# Antibody Fv substitutions at the interface with an actinomycete DNA-binding domain protein

Target, a methylated-DNA-[protein]-cysteine S-methyltransferase DNA binding domain-containing protein from Actinomycetes: MSDRIDPELYAEHVLSCVEQVPRGRVTTYGAIAEVVGAHLGGGGPRQVGSIMASYGGPVPWWRVVRADGSLPASHHDEARQAYLEEGTPLRPSGSVDIRKAFWRPPEIG

Starting Fv: VH: EVQLQESGPGLVKPSETLSLTCTVSGFSVSNYAISWVRQPPGKGLEWLGVMGLSGNPYYNSVFKSRLTISKDNSKNQVSLKLSSVTAADTAVYYCARYERRLLTVFYWGQGTLVTVSS VL: DIVLTQSPDSLAVSLGERATINCRASESLLHAGINALHWFQQKPGQPPKLLIYRASRRASGIPDRFSGSGSRTDFTLTISSLQAEDVAVYYCHQWVRNRQTFGGGTKVEIK

Computed backbone of the complex, before any changes:
């Protein structure tokens, strides 16, 4: 059975998941996609990225990083300032130290 | 019950700084983005800026050089300062809470009129 | 910045007749499968009231005579049978990529 995922419902779950990431911690696009995908039966990290680019501003977007702890382009100064304020573990390169900072999103019920 | 209340002086002199506070109850400003919108008398709505959850504001480019939005999580308040005001800044000022499910605002304050006059 | 152009600027409609308000965006508001265009009603002395969100969904408590339609750049608010309490100014609004804009407003009156 192949059902199309309601894009509005998918975006709601993605953004809700981002809002749950604690101060000083981060998650990844892949981890969000895994949890929302398990709940809704589809989607992927690219779709999470698209939602974040369009609707992520009012949520703690800097707490969502790539698997290597880097951000997709452009907001490095804002993100770094937020990481320093929140005490987020960073590598010498300035990327997030995923091993120390990772927070796994809870399953969606 | 979700409530937002704008407050500040009703009269500001030209060239001075307009200063307003949005005090909220029924929720924490640490969990919701707060948008500021104004309306000059007889005119349309103008978006000023938004305070995000991290304390990082985003501003309308028209006002960015004069506008500062800040928040105080312990007082449950978001503040707006607009410097170097002129009569064109006379307006009703609103704060409103972002609703992620709607991708827009739903709860508004009642608004407060600020008059810029010598 | 995304510019929202409403038409008409004012509209007079007989009681019980249809009112139609248009909003055109300077670039597509369809992002990640969602049309992020919203409609507000405002009466004198009151804050704006949300009518329609995400192009076509009625907000809580809004009568079903209000409907929204459209996609990408062209959107419509329809009042199927105008009531006296519908005399107000109507604004379209968008919020994409941390930036908000409002249309110029459409004043609706009874003919």
């Amino acid at each position: 059975m192949s059902d199309r995922i309601d894009p509005e419902l998918y975006a709601e779950h993605v953004l809700s998941c981002v809002e749950q990431v604690p101060r000083g911690r981060v998650t990844t696009y892949g981890a969000i996609a895994e949890v929302v995908g398990a709940h809704l039966g589809g989607g992927g990290p690219r779709q999470v990225g698209s939602i974040m680019a369009s609707y992520g501003g009012p949520v703690p977007w800097w707490r969502v990083v790539r698997a290597d702890g880097s951000l997709p382009a452009s907001h490095h100064d804002e993100a770094r300032q937020a990481y320093l304020e929140e005490g987020t573990p960073l590598r010498p390169s300035g990327s997030v130290d995923i091993r120390k900072a990772f927070w796994r999103p809870p399953e969606i019920g | 019950e979700v409530q937002l209340q704008e407050s500040g002086p009703g009269l500001v002199k030209p060239s001075e700084t307009l200063s307003l506070t949005c005090t909220v109850s029924g929720f924490s400003v640490s969990n919701y983005a707060i948008s500021w919108v104004r309306q000059p008398p007889g005119k349309g709505l103008e978006w000023l800026g938004v305070m995000g959850l991290s304390g990082n504001p985003y501003y309308n480019s028209v006002f960015k050089s004069r506008l500062t939005i800040s928040k105080d999580n312990s007082k449950n308040q978001v503040s707006l300062k607009l410097s170097s005001v002129t009569a064109a800044d006379t307006a009703v000022y609103y704060c409103a809470r972002y609703e992620r499910r709607l991708l827009t605002v739903f709860y508004w304050g009642q608004g407060t009129l600020v008059t810029v006059s010598s | 910045d995304i510019v929202l152009t409403q038409s008409p600027d004012s509209l007079a409609v007989s009681l019980g007749e249809r009112a139609t308000i248009n909003c055109r965006a300077s670039e597509s508001l369809l992002h990640a499968g969602i049309n992020a265009l919203h409609w507000f009603q405002q009466k004198p002395g009151q804050p704006p009231k949300l009518l329609i969100y995400r192009a076509s969904r009625r907000a809580s408590g809004i009568p079903d005579r209000f409907s929204g339609s459209g996609s990408r750049t062209d959107f419509t608010l329809t009042i199927s049978s105008l009531q006296a309490e519908d005399v107000a100014v109507y604004y379209c609004h968008q919020w994409v990529r941390n930036r908000q804009t409002f249309g110029g407003g459409t004043k609706v009156e009874i003919k």

The site spanned helical residues around Glu8 to Glu19 and Ile51 to Tyr55, the loop carrying Pro58, and Trp62. Binder residues are marked VH or VL and numbered sequentially along each chain; unmarked residues belong to the target. All structures and outcomes were computed, and none was confirmed experimentally.

## The Pro58 loop and the Ser54 backbone

The VH p.Tyr98Leu variant was built from the starting Fv and was predicted to be the weaker binder. Leucine at this CDR-H3 position still packed against Pro58, but VH Ala33 lost Pro58 and VL Val96 lost Ser54, while VL Ala32 gained Ser50. A flat aromatic ring probably seated the proline better. Tyrosine was retained.

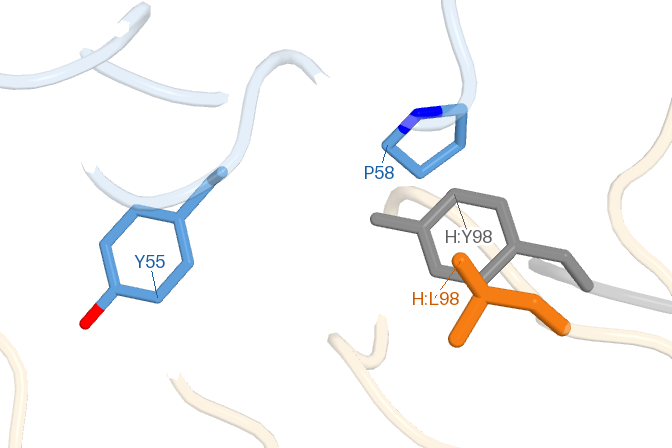
VH p.Tyr98Leu beside Tyr55 and Pro58, with the old side chain gray, the new one orange and target residues blue. Each close-up shows one of several predicted models, with close polar atoms joined by dashes; some don't hold up in repeat predictions, and the text doesn't count them.

Carrying VL p.Arg97Ile in CDR-L3, the binder was predicted to bind like the current lead, still the starting Fv. VL Val96 lost its contact with Ser54, but both arginine and isoleucine hydrogen-bonded to Ser54 backbone to backbone, an interaction that needs no particular side chain.

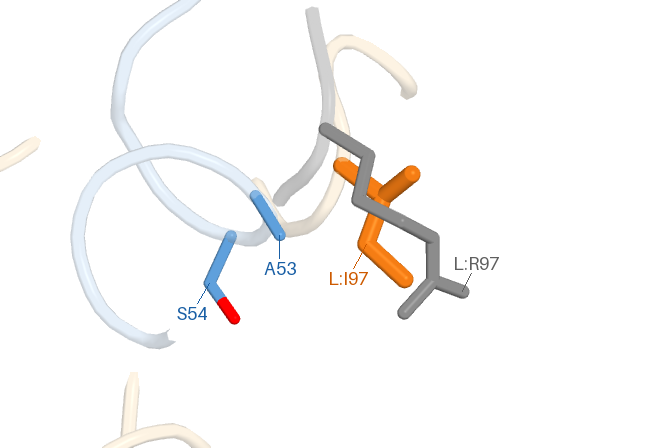
VL p.Arg97Ile beside Ala53 and Ser54.

With VL p.Arg97His installed, the Fv was modelled as an equivalent binder. Histidine kept the Ser54 bond and added one to the Ala53 backbone, and VL Ala32 gained Ser50. These additions brought no evident benefit, and arginine stayed.

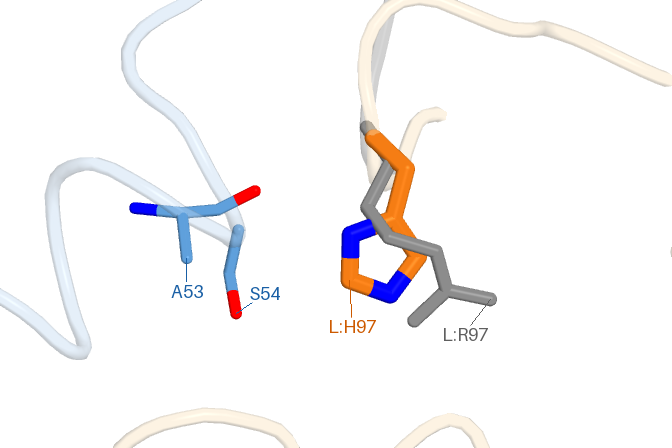
VL p.Arg97His beside Ala53 and Ser54.

## CDR-H2 and the Tyr55 patch

VH p.Gly55Leu was evaluated for its effect on binding, and the prediction was favorable. Glycine at this CDR-H2 position had made no consistent contact, and leucine only grazed Glu85. Elsewhere, VL Arg54 gained a salt bridge to Glu12. So light a touch hardly explained the gain; replacing a flexible glycine may have steadied the loop. This design became the current lead.

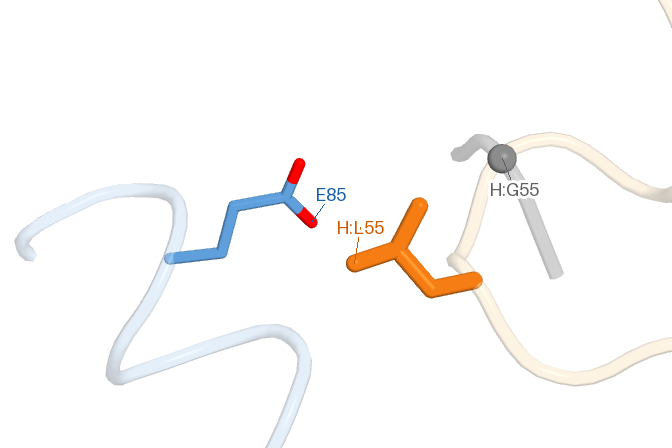
VH p.Gly55Leu beside Glu85.

With VH p.Leu53Ile, the binder was predicted to hold the target less firmly than the current lead. Leucine had rested against Pro60 and Trp62, whereas isoleucine met Pro58 and Val59. Branching closer to the backbone apparently cost it the reach to those farther rings, and leucine was kept.

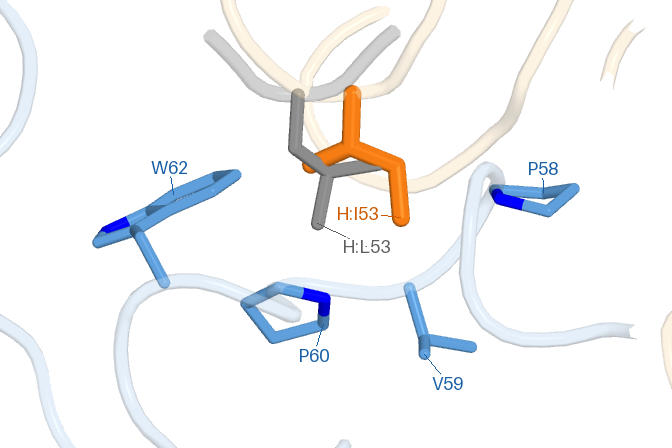
VH p.Leu53Ile beside Pro58, Val59, Pro60 and Trp62.

The VL p.His31Lys variant, built from the current lead, was computed to be the stronger binder. In CDR-L1, lysine preserved the packing on Ser54 and the backbone hydrogen bond to Tyr55, but gave up histidine's packing against Tyr55. The salt bridge to Glu12 passed from VL Arg54 to VH Arg101. A slender, flexible cation may have suited this partly acidic site better than a ring, although it formed no salt bridge itself. The design became the current lead, carrying VH Leu55 and VL Lys31.

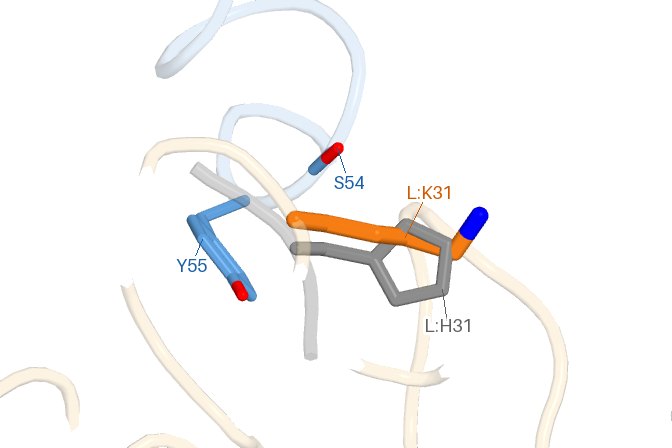
VL p.His31Lys beside Ser54 and Tyr55.

Carrying VL p.Ala36Ser, the binder was expected to bind as well as the current lead. Both small residues lay against Tyr55, and the added hydroxyl found no hydrogen-bond partner on the target. Alanine was retained.

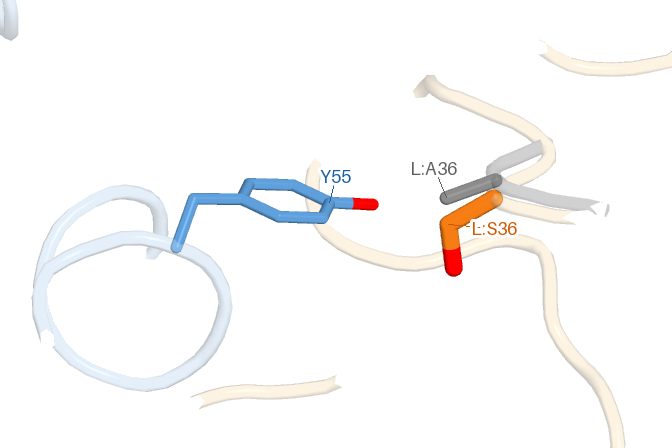
VL p.Ala36Ser beside Tyr55.

With VH p.Asn56Met installed in CDR-H2, the Fv was predicted to be an equivalent binder. Asparagine had both packed against Glu78 and hydrogen-bonded to it; methionine kept only the packing. The bond seemed to contribute little, as is common where water competes for polar groups. The lead was unchanged.

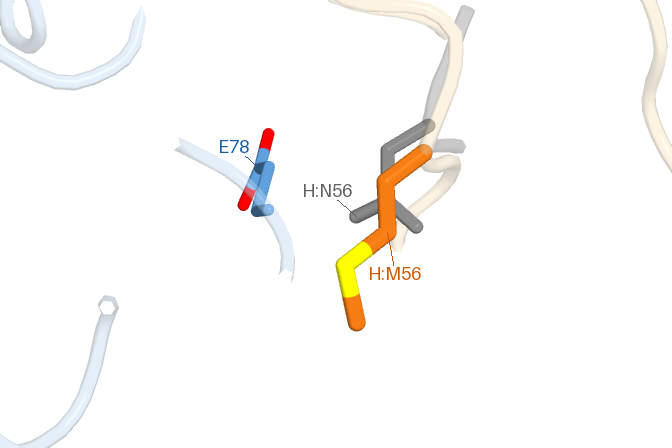
VH p.Asn56Met beside Glu78.

VL p.Leu29Ile in CDR-L1 was evaluated next, and its predicted effect on binding was neutral. Either isomer only brushed Tyr55, so the change in branching had little interface to disturb. It was not carried forward.

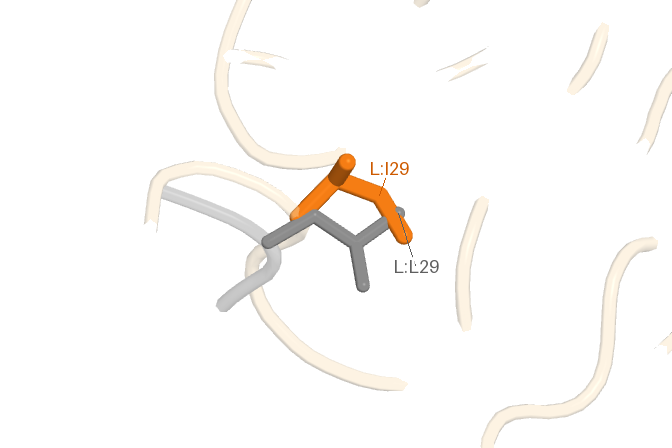
VL p.Leu29Ile, with no target residue near enough to be drawn.

## CDR-H1 and CDR-L1

With VH p.Ala33Leu in CDR-H1, the binder was predicted to hold the target far less firmly than the current lead. Alanine had packed against Pro58; leucine reached Gly57 as well, and VH Leu53 also met Pro58. However, VL Trp95 lost Pro58, VH Arg100 lost Val59, and VL Arg97 lost a hydrogen bond to the Met52 backbone. The extra bulk probably pushed the target loop away from its other partners.

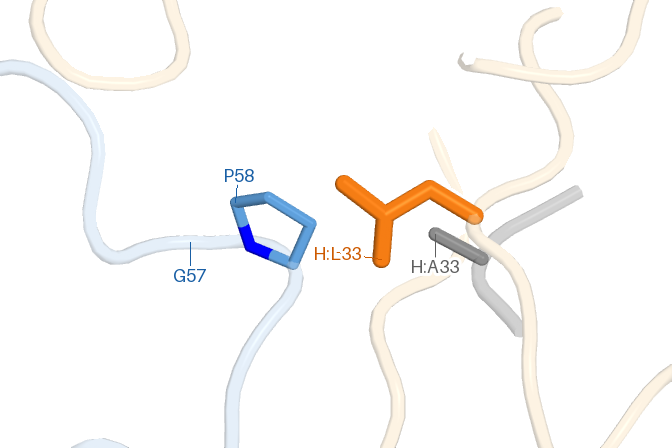
VH p.Ala33Leu beside Gly57 and Pro58.

The VL p.Lys31Tyr variant was built from the current lead and was modelled as much the weaker binder. Tyrosine kept the Ser54 packing and the backbone bond to Tyr55, and restored packing against Tyr55, while VL Arg97 lost its bond to Met52. The contacts alone hardly explained so large a drop. Since histidine had also trailed lysine, a rigid ring or the missing charge may have been responsible. Lysine stayed.

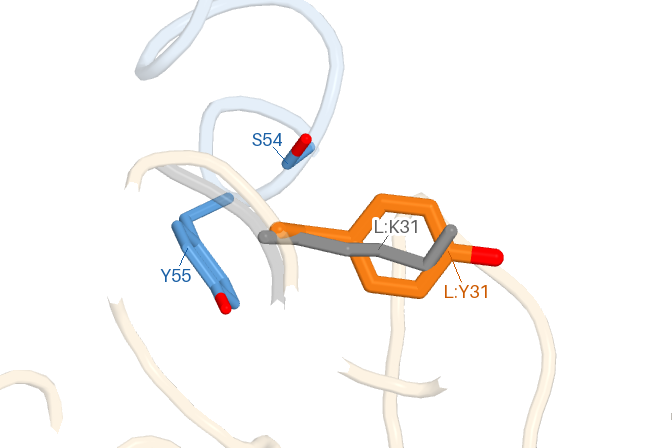
VL p.Lys31Tyr beside Ser54 and Tyr55.

Carrying VH p.Ala33Tyr, the binder was predicted to bind far worse than the current lead. The pose shifted, and tyrosine left Pro58 to make only a glancing contact with Glu19. VH Ser54 lost Trp62, VH Tyr58 lost its hydrogen bond to Glu78, and VH Arg101 lost its salt bridge to Glu12. As with leucine, there appeared to be too little room beside Pro58, and alanine was kept.

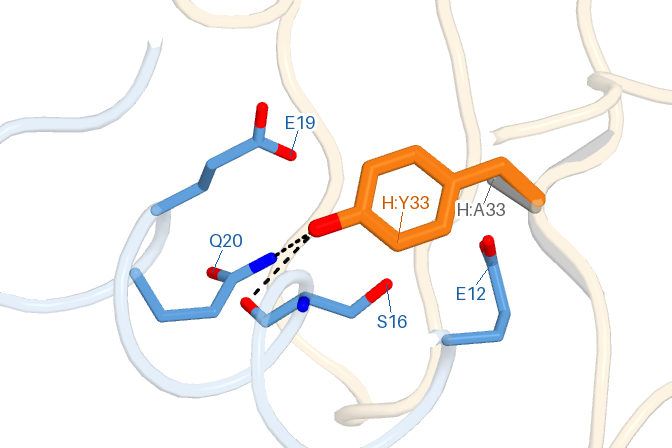
VH p.Ala33Tyr with Glu12, Ser16, Glu19 and Gln20, the earlier binder overlaid on the new pose.

## The acidic flanks, Trp62 and CDR-L3

With VH p.Leu55Ile installed, the Fv was computed to be equivalent to the current lead. Isoleucine packed against Gln81 in place of leucine's faint contact with Glu85. This suggested that replacing glycine had mattered more than either contact. Leucine was retained.

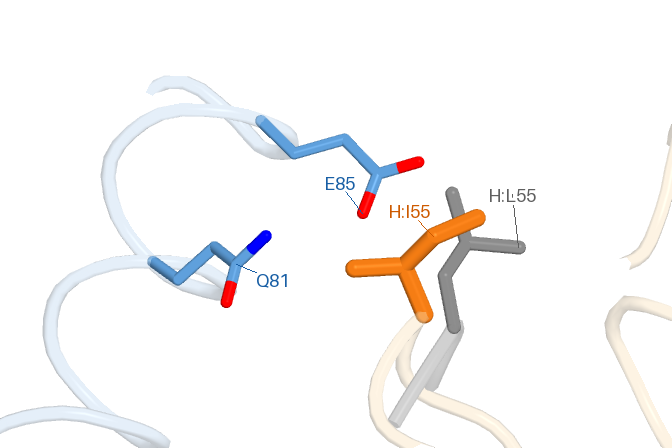
VH p.Leu55Ile beside Gln81 and Glu85.

VL p.Arg57Gly in CDR-L2 was assessed for its effect on binding, and the prediction was neutral. Arginine's salt bridge to Glu8 disappeared, and glycine made no lasting contact. VL Arg54 also paired with Glu8, which may have made this bridge redundant. The lead was unchanged.

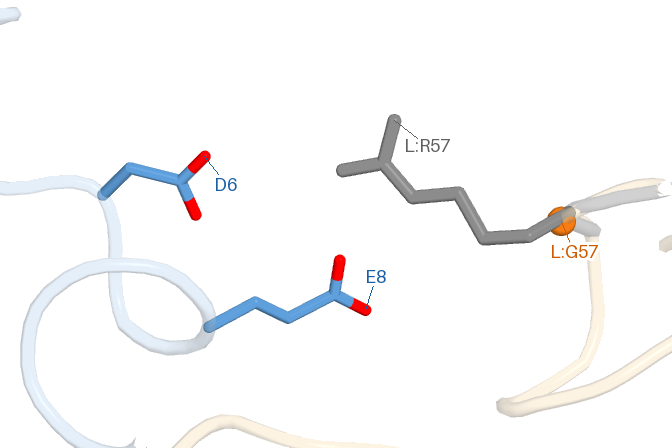
VL p.Arg57Gly beside Asp6 and Glu8.

With VH p.Ser54Trp in CDR-H2, the binder was predicted to hold the target far less firmly. Serine had packed against Trp62 and hydrogen-bonded to Glu78. The variant yielded no reliable pose, so its contacts could not be read, but an indole was plausibly too large for the space serine had filled. Serine stayed.

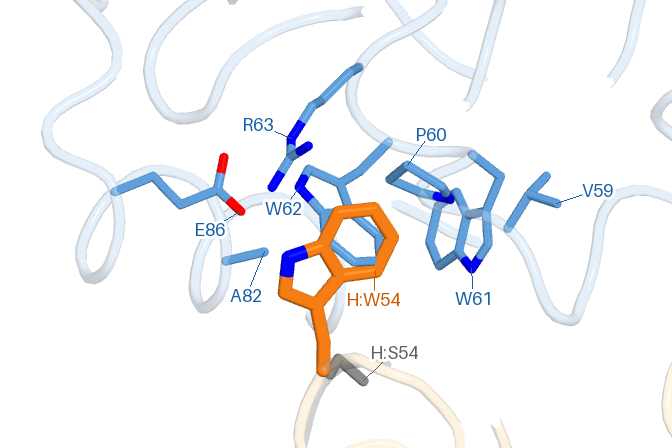
VH p.Ser54Trp overlaid on the earlier design's pose, near Val59 to Arg63, Ala82 and Glu86.

The VL p.Arg97Asn variant was built from the current lead and was predicted to be neither stronger nor weaker. In this background, arginine had hydrogen-bonded to His75 and the Met52 backbone. Asparagine bonded to the backbones of Ala53 and Gly57 instead and packed against Ser54, as did VL Val96. The main-chain bond to Ser54 persisted, as it had with isoleucine and histidine, which probably explained the tolerance. Arginine was kept.

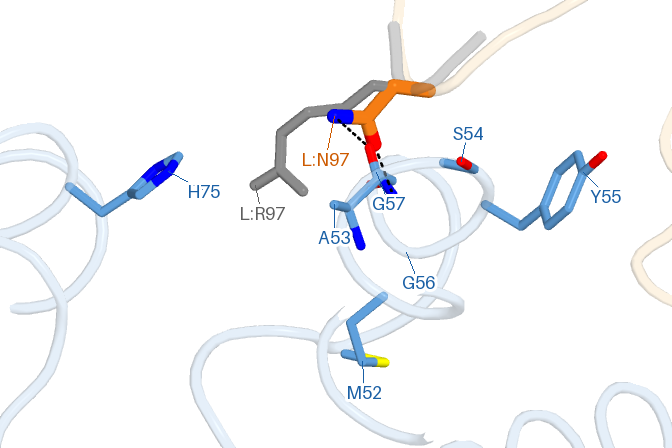
VL p.Arg97Asn beside Met52 to Gly57 and His75.

Carrying VH p.Arg101Lys in CDR-H3, the binder was expected to bind like the current lead. Both residues formed a salt bridge with Glu12, so either cation seemed adequate. The substitution was not adopted.

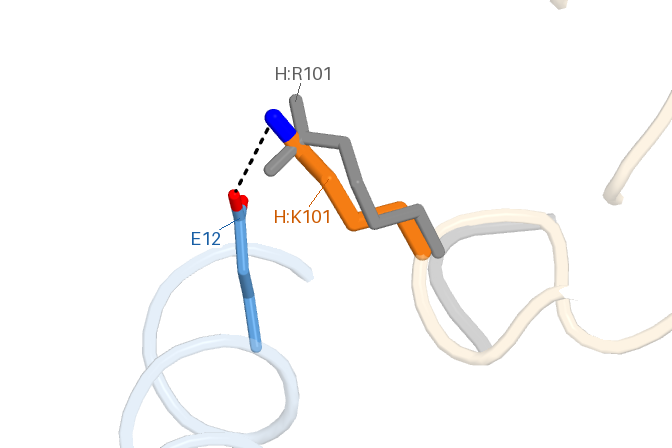
VH p.Arg101Lys beside Glu12.

## The interface as a whole

The best design combined VH p.Gly55Leu/VL p.His31Lys. It was predicted to bind far better than the starting Fv, and its interface was modelled with confidence.

Final Fv: VH: EVQLQESGPGLVKPSETLSLTCTVSGFSVSNYAISWVRQPPGKGLEWLGVMGLSLNPYYNSVFKSRLTISKDNSKNQVSLKLSSVTAADTAVYYCARYERRLLTVFYWGQGTLVTVSS VL: DIVLTQSPDSLAVSLGERATINCRASESLLKAGINALHWFQQKPGQPPKLLIYRASRRASGIPDRFSGSGSRTDFTLTISSLQAEDVAVYYCHQWVRNRQTFGGGTKVEIK

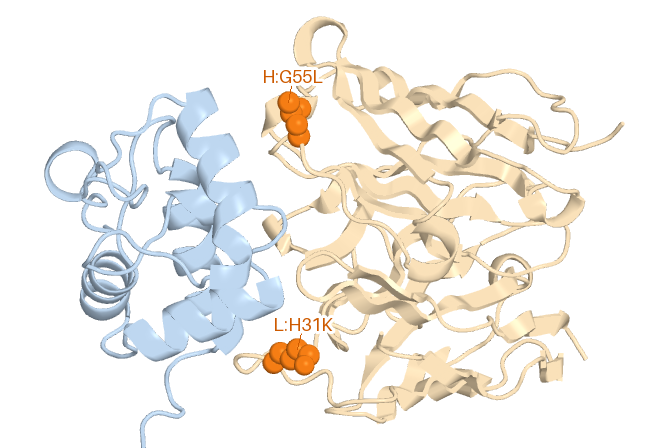
The final complex, with the target pale blue, the binder pale orange and the side chains that differ from the start as orange spheres.

The predictions favored a close fit around the target's Pro58 loop: a small residue at VH 33, an aromatic ring at VH 98, leucine at VH 53 reaching Pro60, and a small polar residue at VH 54 beside Trp62. Leucine or isoleucine was preferred to glycine at VH 55. At Ser54 and Tyr55, lysine was favored at VL 31, while VL 97 supplied a backbone bond and accepted varied side chains. VL Trp95 on Pro58, and VH Leu103 and VL Ile34 on Tyr55, added packing but were never varied.

Cations met the acidic helix. Arginine or lysine served at VH 101 opposite Glu12, and the untested VH Arg100 and VL Arg54 paired with Glu19 and Glu8. The VL Arg57 salt bridge and the VH Asn56 hydrogen bond each appeared dispensable. The predictions argued most strongly against bulk at VH 33 or VH 54 and tyrosine at VL 31, and also against isoleucine at VH 53 and leucine at VH 98.